Biochemist: The target is a GyrI-like domain-containing protein from Corynebacterium.

Target sequence: MSIVISKATVDPMTVVALTGVVPTYEDEPQLWDQMIPLVEGLTPAGDFLCGVIEHSEEYVAHNPKLSVFLPVVEDTQVEPPLELHHFPARECLVADILGPYNQITAAYEELQQYLEAHGLAHRTDGTLAAKSFSLYFNTPEQVDESELRTRVCMPLG

Starting minibinder: MSVKEKKLQWKIFFIMEATKDEEERRRKLVKLAIENFEEIKENPKIIRSVLRALGVKPSKSASKEELVEILKKLLKLLS

This is the structural model for those sequences.
């Protein structure tokens, strides 16, 4: 179990995303459920399985706005409600998490402490590319809980 | 991970993430595994993912042939 904070360049990615407001963070599965029929036939790419964009700058107890996303080949075509996004390379403060997902909250706290301690600032230009996001590299169906790999990314200003 | 492997991992992920009812989830996983058996049997990582999603954790040292036999028996039992 570990959390490692560092500055990193997150490589460019092409993603298909579904954005929605859900009653609580525990309702994120509602977005994945809506995505299923829409992504049939798309060609995956990249080195992660899926991700989530947090639209709020801080924890929201009710009605968080989230985007769930999948990495796809650059020439992918989608129809609404799916969005296609080409994110450029981004300088980020990242938390690399090895082990259970219950470490993610602590990772956000450590990222915030690191920003403050080093005089760094979260990117705030209002674009989707500036929002914090998480990448999931594997699943409990692939590996033991102790081998789960998650990266939480805060784009820097 | 190949495109074919990632597509199957997406399908497993979607079933596990979106299907809350345990019996319905099991039926979807069994259906997926039967319909895609010829592809799944060639990839030990996918076999292991299906088995783990169905609640079976084979030995880390199991061969591909052993994994295929475990999967066959499990699908027969659950179908």
């Amino acid at each position: 179990m570990s959390i490692v904070i560092s500055k990193a360049t997150v490589d460019p990615m092409t993603v298909v995303a579904l954005t929605g407001v859900v009653p609580t963070y525990e309702d994120e599965p509602q977005l994945w459920d809506q995505m299923i029929p829409l992504v049939e036939g798309l060609t995956p790419a990249g080195d992660f399985l899926c991700g989530v964009i947090e639209h709020s700058e801080e924890y929201v107890a009710h009605n968080p706005k989230l985007s769930v996303f999948l990495p796809v080949v650059e020439d992918t075509q989608v129809e609404p409600p799916l969005e296609l996004h080409h994110f450029p390379a981004r300088e980020c403060l990242v938390a690399d998490i090895l082990g259970p997902y219950n470490q993610i909250t602590a990772a956000y706290e450590e990222l915030q402490q690191y920003l403050e301690a080093h005089g760094l600032a979260h990117r705030t230009d209002g674009t989707l590319a500036a929002k914090s996001f998480s990448l999931y590299f594997n699943t409990p169906e692939q590996v033991d809980e102790s081998e789960l790999r998650t990266r939480v990314c805060m784009p820097l200003g | 991970m190949s495109v074919k492997e990632k597509k199957l991992q997406w399908k497993i992920f979607f079933i596990m993430e979106a299907t809350k009812d345990e019996e319905e989830r099991r039926r979807k996983l069994v259906k997926l595994a039967i319909e895609n058996f010829e592809e799944i049997k060639e990839n030990p990582k996918i076999i292991r993912s299906v088995l783990r999603a169905l609640g079976v954790k084979p030995s880390k040292s199991a061969s591909k042939e052993e994994l295929v036999e475990i999967l066959k028996k499990l699908l027969k039992l659950l179908s």

Structural biologist: All structures and outcomes here are computational predictions, not experimental measurements.

Biochemist: The first round changes the binder's glutamine 9 to phenylalanine. In helix 1, Gln9 packs against the target's Gln142 and hydrogen-bonds to it. What happens?

Structural biologist: The replacement is expected to hurt, so the starting design remains the current lead. Phe9 still touches Gln142 but cannot form the hydrogen bond, and the binder's Trp10 and Phe13 lose target Leu49. The bulky ring may disturb how the helix sits.

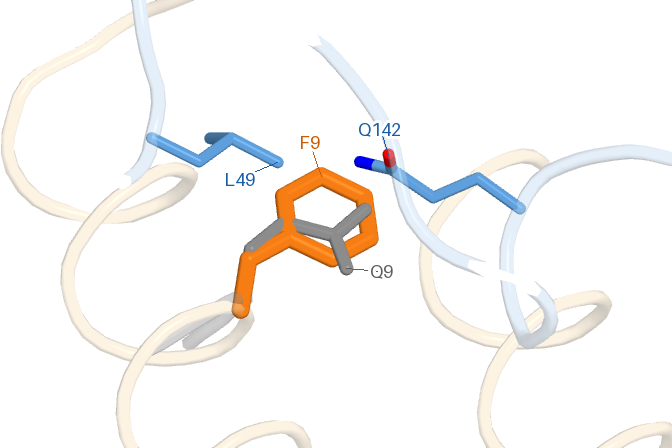
Glutamine 9 to phenylalanine near Leu49 and Gln142, with the old side chain gray, the new one orange and target residues blue. Throughout, dashed lines are the polar contacts of just the one model drawn; the text counts only contacts that most of the models share.

Biochemist: What about phenylalanine 14 to methionine with alanine 18 to glycine, both in helix 1? Phe14 rests on the target's Trp32, Ile36, Val39 and Leu70, and Ala18 on its Asp33.

Structural biologist: The pair comes out ahead in the prediction and becomes the current lead. Met14 keeps those partners and adds target Met35, while Gly18 only grazes Pro29, Trp32 and Asp33. A flexible chain beside a minimal residue may let the helix settle better, though neither can be credited alone.

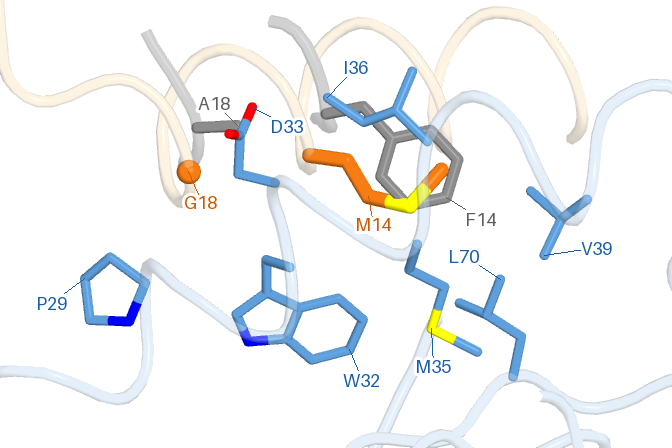
Phenylalanine 14 to methionine and alanine 18 to glycine, near target Trp32, Asp33, Met35 and Ile36.

Biochemist: Then glycine 18 to tryptophan, where the binder skims the target's Pro29, Trp32 and Asp33?

Structural biologist: That falls far behind in the prediction, and Gly18 stays. The binder no longer has a reliable placement. The backbone probably lies too close to the target helix to admit a large ring.

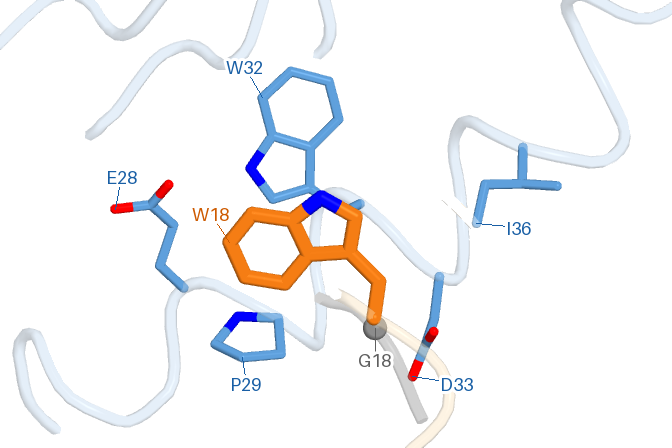
Glycine 18 to tryptophan, with target Pro29, Trp32 and Asp33.

Biochemist: Next come methionine 14 to phenylalanine and, in helix 3, serine 49 to alanine. Met14 covers the target's hydrophobic patch around Met35, and Ser49 hydrogen-bonds to the backbone of target Glu141.

Structural biologist: Together they are expected to hurt badly, so neither is kept. Phe14 misses Trp32 and Met35, Ala49 lacks the hydroxyl for that bond, and the binder's Lys28 loses its salt bridge to target Asp33. Either replacement could be responsible.

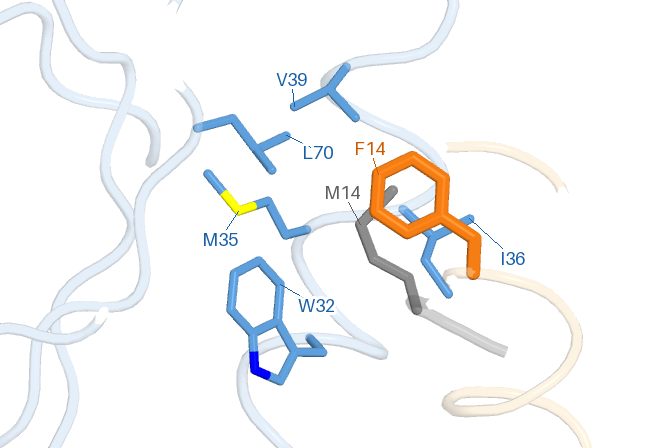
Methionine 14 to phenylalanine, among target Trp32, Met35, Ile36, Val39 and Leu70.

Biochemist: And valine 3 to proline? Val3, at the start of helix 1, leans on the target's Thr43 and Pro44.

Structural biologist: This is expected to help, and it joins the current lead. Pro3 hardly meets Pro44, but the binder's Lys7 gains a backbone hydrogen bond to target Leu42, Trp10 packs against Leu42, and Lys11 reaches Val39, although contacts with Leu49 and Leu70 thin out. Proline suits a helix's first turn and may adjust its seating.

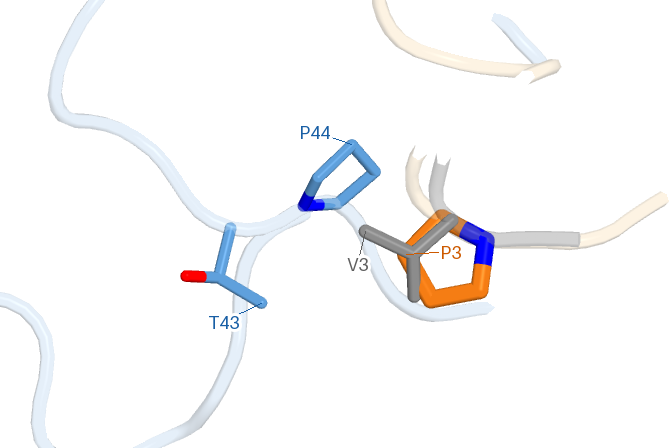
Valine 3 to proline, beside target Thr43 and Pro44.

Biochemist: How about tryptophan 10 to arginine with arginine 52 to lysine? Trp10 nestles among the target's Leu42, Pro44, Leu49, Leu70 and Pro71 and bonds to Leu49's backbone. Arg52, in helix 3, bonds to the backbone of target Pro140, Glu141 and Val143 and pairs with Asp144.

Structural biologist: They come out behind in the prediction and are dropped. Arg10 bonds to Leu42's backbone but gives up Leu49 and Pro71. Lys52 loses the Glu141 hydrogen bond and the salt bridge. Plausibly a charge suits the hydrophobic pocket poorly, and lysine cannot match arginine's spread of hydrogen-bond donors.

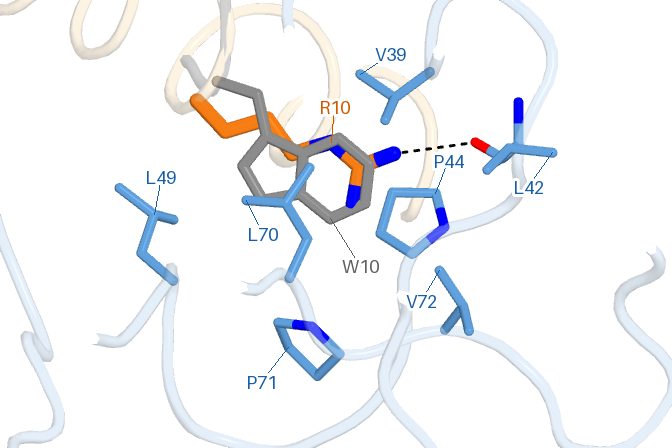
Tryptophan 10 to arginine, amid target Leu42, Pro44, Leu49, Leu70 and Pro71.

Biochemist: Now lysine 6 to glutamate and isoleucine 15 to tryptophan, in helix 1. Lys6 hydrogen-bonds to the backbone of the target's Ala45, Gly46 and Phe48, while Ile15 just brushes its Ile36.

Structural biologist: The combination is expected to hurt severely and is discarded. No dependable bound arrangement emerges. Glutamate cannot donate hydrogen bonds to backbone carbonyls as lysine does, which is a likely cause, but Trp15 could also crowd the interface.

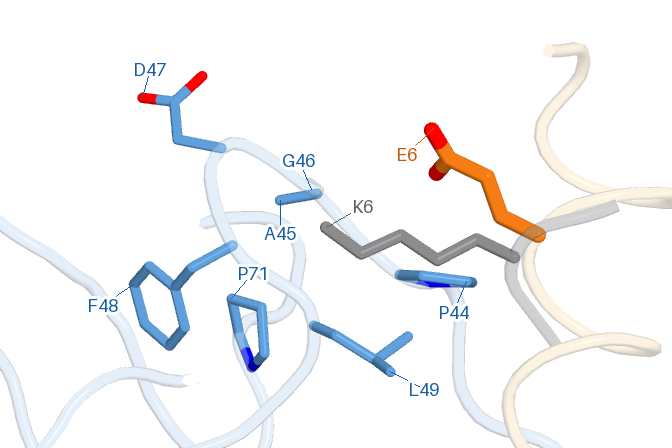
Lysine 6 to glutamate, by target Pro44, Ala45, Gly46 and Phe48.

Biochemist: This round combines lysine 11 to leucine, glutamate 17 to phenylalanine and arginine 48 to phenylalanine. In helix 1, Lys11 touches target Val39 and pairs with Glu40, and Glu17 lies on Trp32. Arg48, in helix 3, grazes target Glu141.

Structural biologist: The set comes out ahead in the prediction and becomes the current lead. Leu11 keeps Val39, Phe17 spreads over Glu28, Pro29 and Trp32, and Phe48 makes little contact. The binder's Thr19 also gains a hydrogen bond to target Asp33. Trading an acid near Glu28 for a ring against Trp32 is a plausible benefit, but its share is unknown.

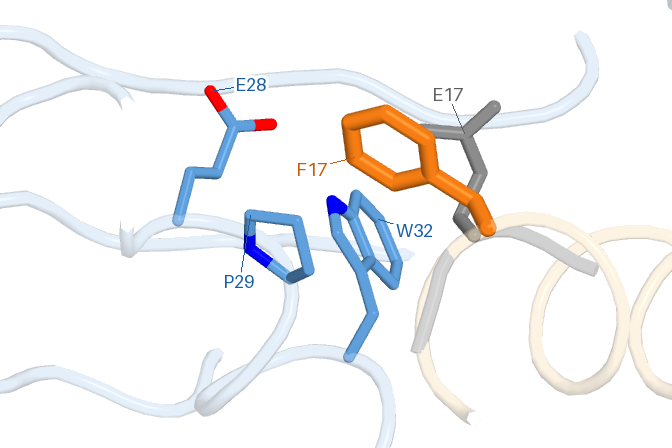
Glutamate 17 to phenylalanine, with target Glu28, Pro29 and Trp32.

Biochemist: What does phenylalanine 13 to isoleucine do? Phe13 sits midway along helix 1, against the target's Trp32, Cys50 and Thr139.

Structural biologist: It lands far behind in the prediction, so Phe13 stays. Ile13 touches Leu49 and Thr139 but not Trp32 or Cys50, and the binder's Lys6 loses much of its hold on the target loop. Hydrophobicity alone seems insufficient without the ring's reach.

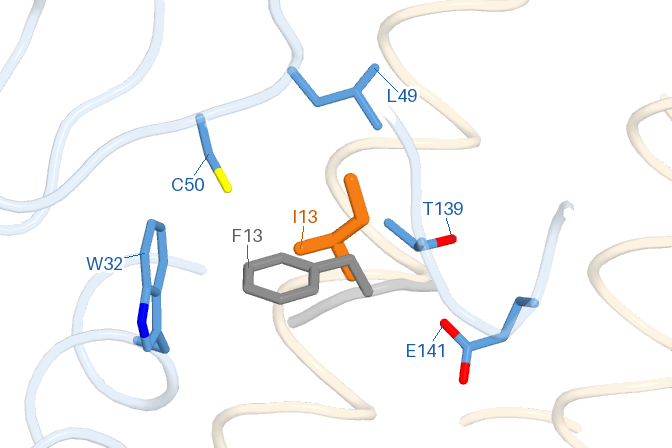
Phenylalanine 13 to isoleucine, near target Trp32, Leu49, Cys50 and Thr139.

Biochemist: And lysine 60 to glutamine? That binder loop residue forms a salt bridge with target Asp144.

Structural biologist: The prediction is about level, and the current lead stands. Gln60 finds no lasting partner, so the bridge seems dispensable, perhaps because the binder's Arg52 also pairs with Asp144.

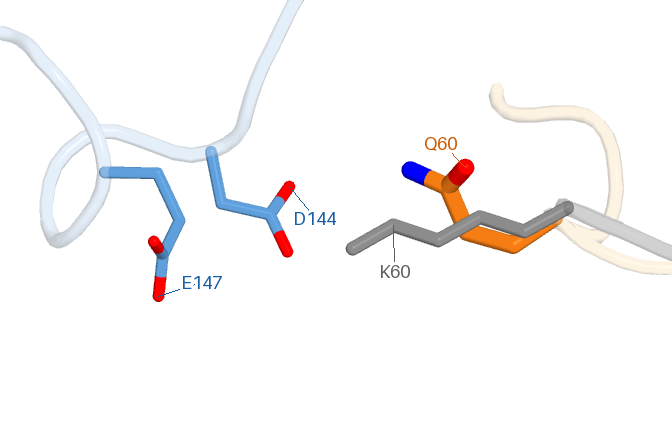
Lysine 60 to glutamine, near target Asp144 and Glu147.

Biochemist: Suppose phenylalanine 13 to aspartate comes with glycine 18 to glutamine. Phe13 contacts target Trp32, Cys50 and Thr139, and Gly18 lies lightly against the helix bearing Trp32.

Structural biologist: That is expected to hurt greatly, and both are rejected. The binder's position becomes uncertain. Asp13 would put a charge on a largely nonpolar surface, and Gln18 would add bulk where room looks scarce.

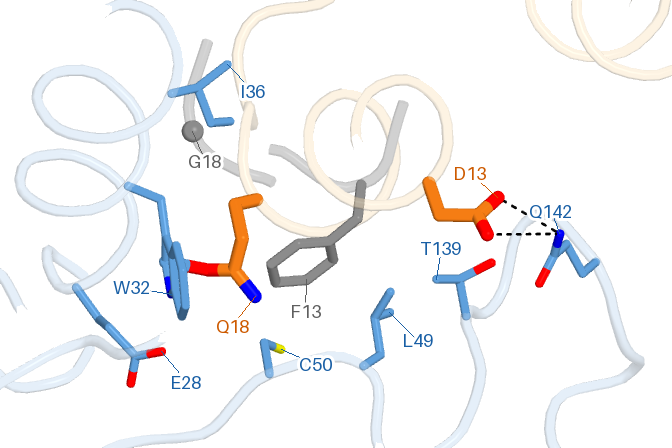
Phenylalanine 13 to aspartate and glycine 18 to glutamine, around target Trp32, Ile36, Cys50 and Thr139.

Biochemist: What of phenylalanine 13 to proline, again at the target's Trp32 and Cys50, with lysine 20 to phenylalanine? Lys20, in the loop after helix 1, touches target Pro29.

Structural biologist: These come out behind in the prediction and are not kept. Pro13 retains only Thr139, Phe20 contacts Ile36 instead of Pro29, and the binder's Lys6 loses its backbone hydrogen bonds. Besides removing the ring, a mid-helix proline may distort the helix, though Phe20 could contribute too.

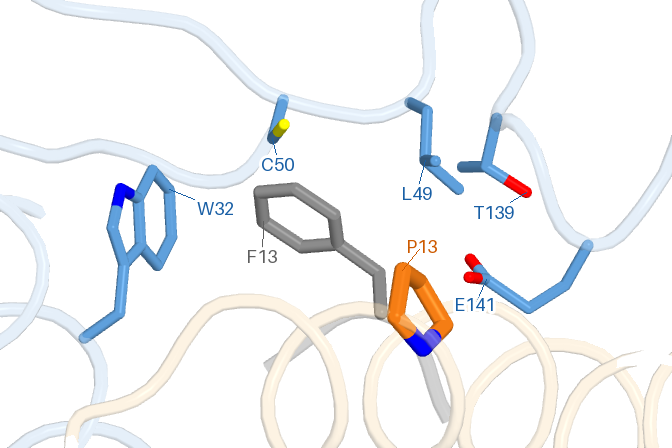
Phenylalanine 13 to proline, with target Trp32, Cys50 and Thr139.

Biochemist: Next, glutamine 9 to methionine and lysine 20 to glutamine? In the current lead, Gln9 simply rests on target Gln142, and Lys20 on Pro29.

Structural biologist: They are expected to make little difference and are not adopted. Both new side chains keep those partners. Position 9 apparently accepts a flexible nonpolar chain, so phenylalanine's earlier trouble may have involved its shape.

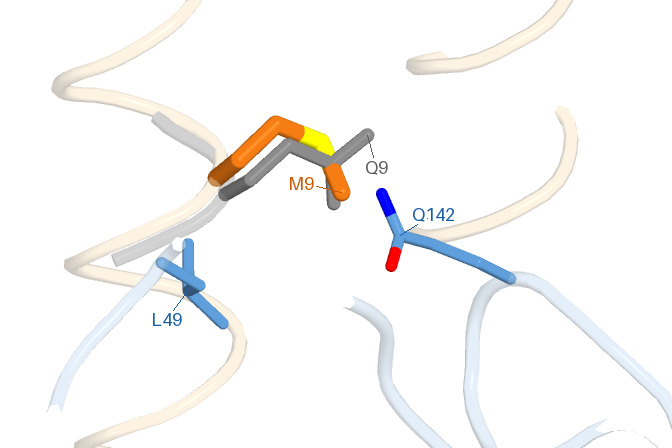
Glutamine 9 to methionine, near target Leu49 and Gln142.

Biochemist: And serine 49 to threonine, where the binder hydrogen-bonds to the backbone of target Glu141?

Structural biologist: It comes out roughly even in the prediction, so Ser49 remains. Thr49 packs against Glu141 without that bond, while the binder's Arg52 gains one to the same residue's backbone, possibly compensating.

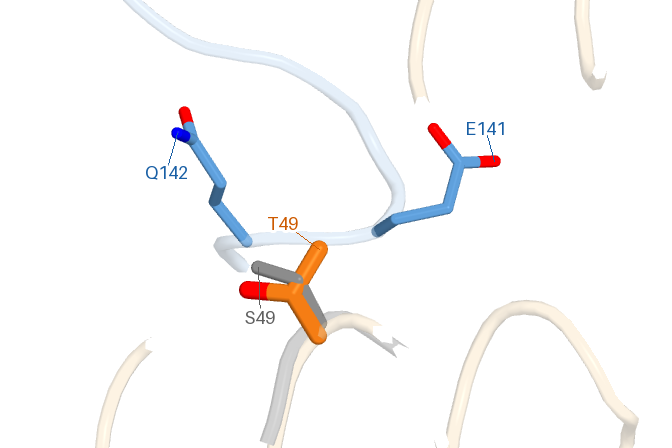
Serine 49 to threonine, beside target Glu141 and Gln142.

Biochemist: What about methionine 16 to leucine? Met16 extends from helix 1 onto target Glu141.

Structural biologist: It is expected to hurt substantially, and Met16 is retained. Leu16 still touches Glu141, but hydrogen bonds from the binder's Thr19, Ser49 and Arg52 to target Asp33, Glu141 and Val143, respectively, disappear, though Arg52 gains one to Glu141. Leucine's branching may nudge that target loop, but the contacts don't fully explain so large a drop.

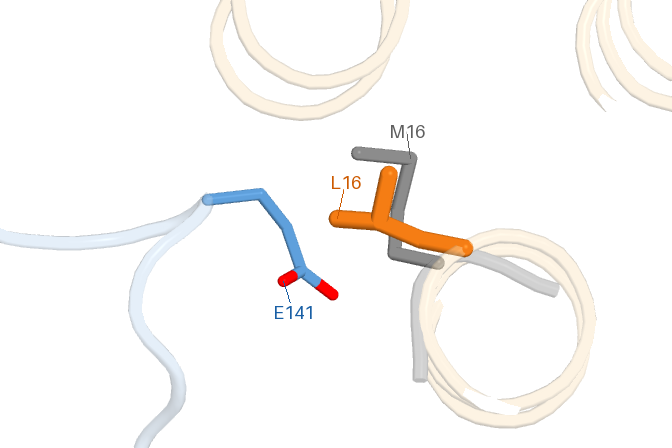
Methionine 16 to leucine, against target Glu141.

Biochemist: Then leucine 11 to isoleucine, at the binder's contact with target Val39?

Structural biologist: The prediction is essentially unchanged, and Leu11 stays. Ile11 only skims Val39, suggesting that close packing here matters little.

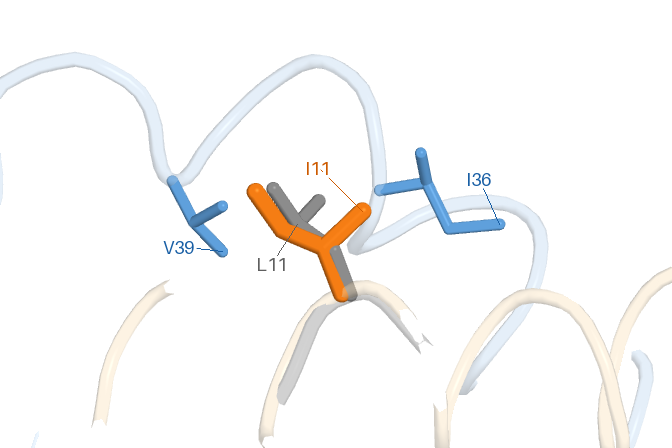
Leucine 11 to isoleucine, near target Ile36 and Val39.

Biochemist: Now lysine 7 to leucine, phenylalanine 13 to valine and methionine 16 to leucine, all in helix 1. Lys7 bonds to the backbone of target Glu40 and Leu42, Phe13 meets Trp32, Cys50 and Thr139, and Met16 meets Glu141.

Structural biologist: The trio comes out far behind in the prediction and is set aside. Leu7 cannot make those bonds, Val13 keeps only Thr139, and Leu16 stays on Glu141. Since Leu16 alone is already expected to hurt badly, this says little about position 7.

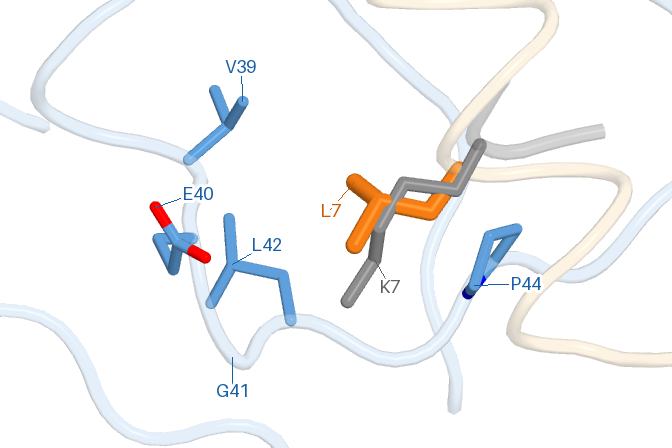
Lysine 7 to leucine, by target Val39, Glu40, Leu42 and Pro44.

Biochemist: How about proline 3 to asparagine, phenylalanine 17 to tryptophan and lysine 60 to glutamate? Pro3 grazes target Thr43 and Pro44, Phe17 covers Glu28, Pro29 and Trp32, and Lys60 pairs with Asp144.

Structural biologist: They finish about level in the prediction, leaving the current lead in place. Asn3 packs on Pro44, Trp17 keeps Trp32 and reaches target Cys50, Tyr101 and Tyr136, and Glu60 sits near the like-charged Asp144. The binder's Trp10 loses Leu49 and Pro71, so gains and losses may cancel.

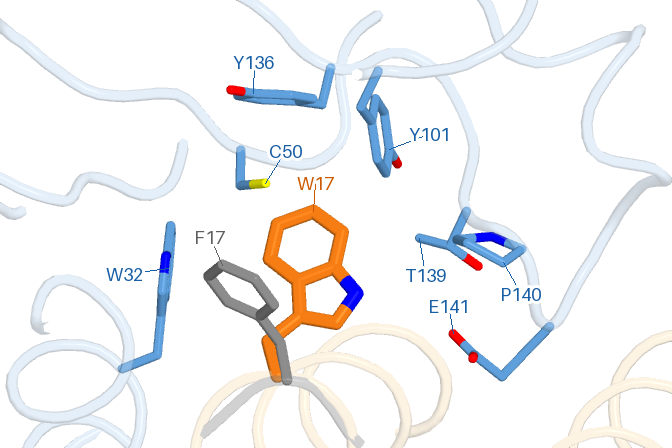
Phenylalanine 17 to tryptophan, with target Trp32, Cys50, Tyr101 and Tyr136.

Biochemist: Which design is best overall?

Structural biologist: The one from round eight, carrying Pro3, Leu11, Met14, Phe17, Gly18 and Phe48. It comes out far ahead of the start in the prediction, with a confidently modelled interface.

Final sequence: MSPKEKKLQWLIFMIMFGTKDEEERRRKLVKLAIENFEEIKENPKIIFSVLRALGVKPSKSASKEELVEILKKLLKLLS

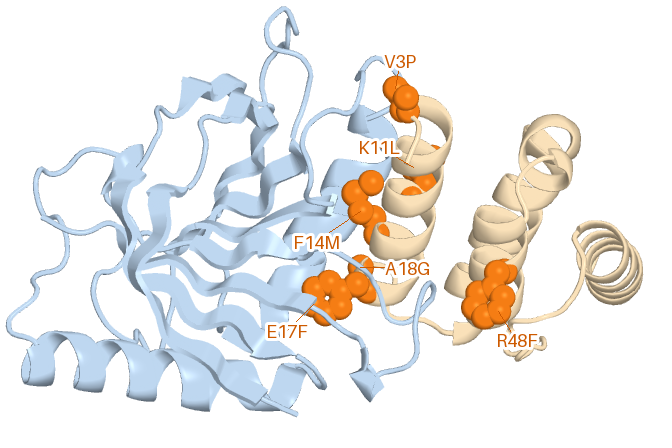
The final complex, with the target pale blue, the binder pale orange and side chains that differ from the start as orange spheres.

Biochemist: So what does this target want from a binder?

Structural biologist: The predictions favor a helix with a hydrophobic face: Trp10 in the target pocket around Leu49 and Leu70, Phe13 reaching Trp32 and Cys50, flexible Met14 along Met35 and Ile36, and an aromatic at 17 against Trp32. They also favor hydrogen-bond donors facing the target's loop backbones, with Lys6 at Ala45, Gly46 and Phe48, and Arg52 at Pro140 and Val143, plus unbranched Met16 against Glu141. Several of these preferences rest on combined replacements.

Binder positions 11 and 60 look more forgiving. The predictions argue against bulk at 18, phenylalanine at 9, leucine at 16, losing the ring at 13 and, less certainly, an acid at 6 or a charge at 10.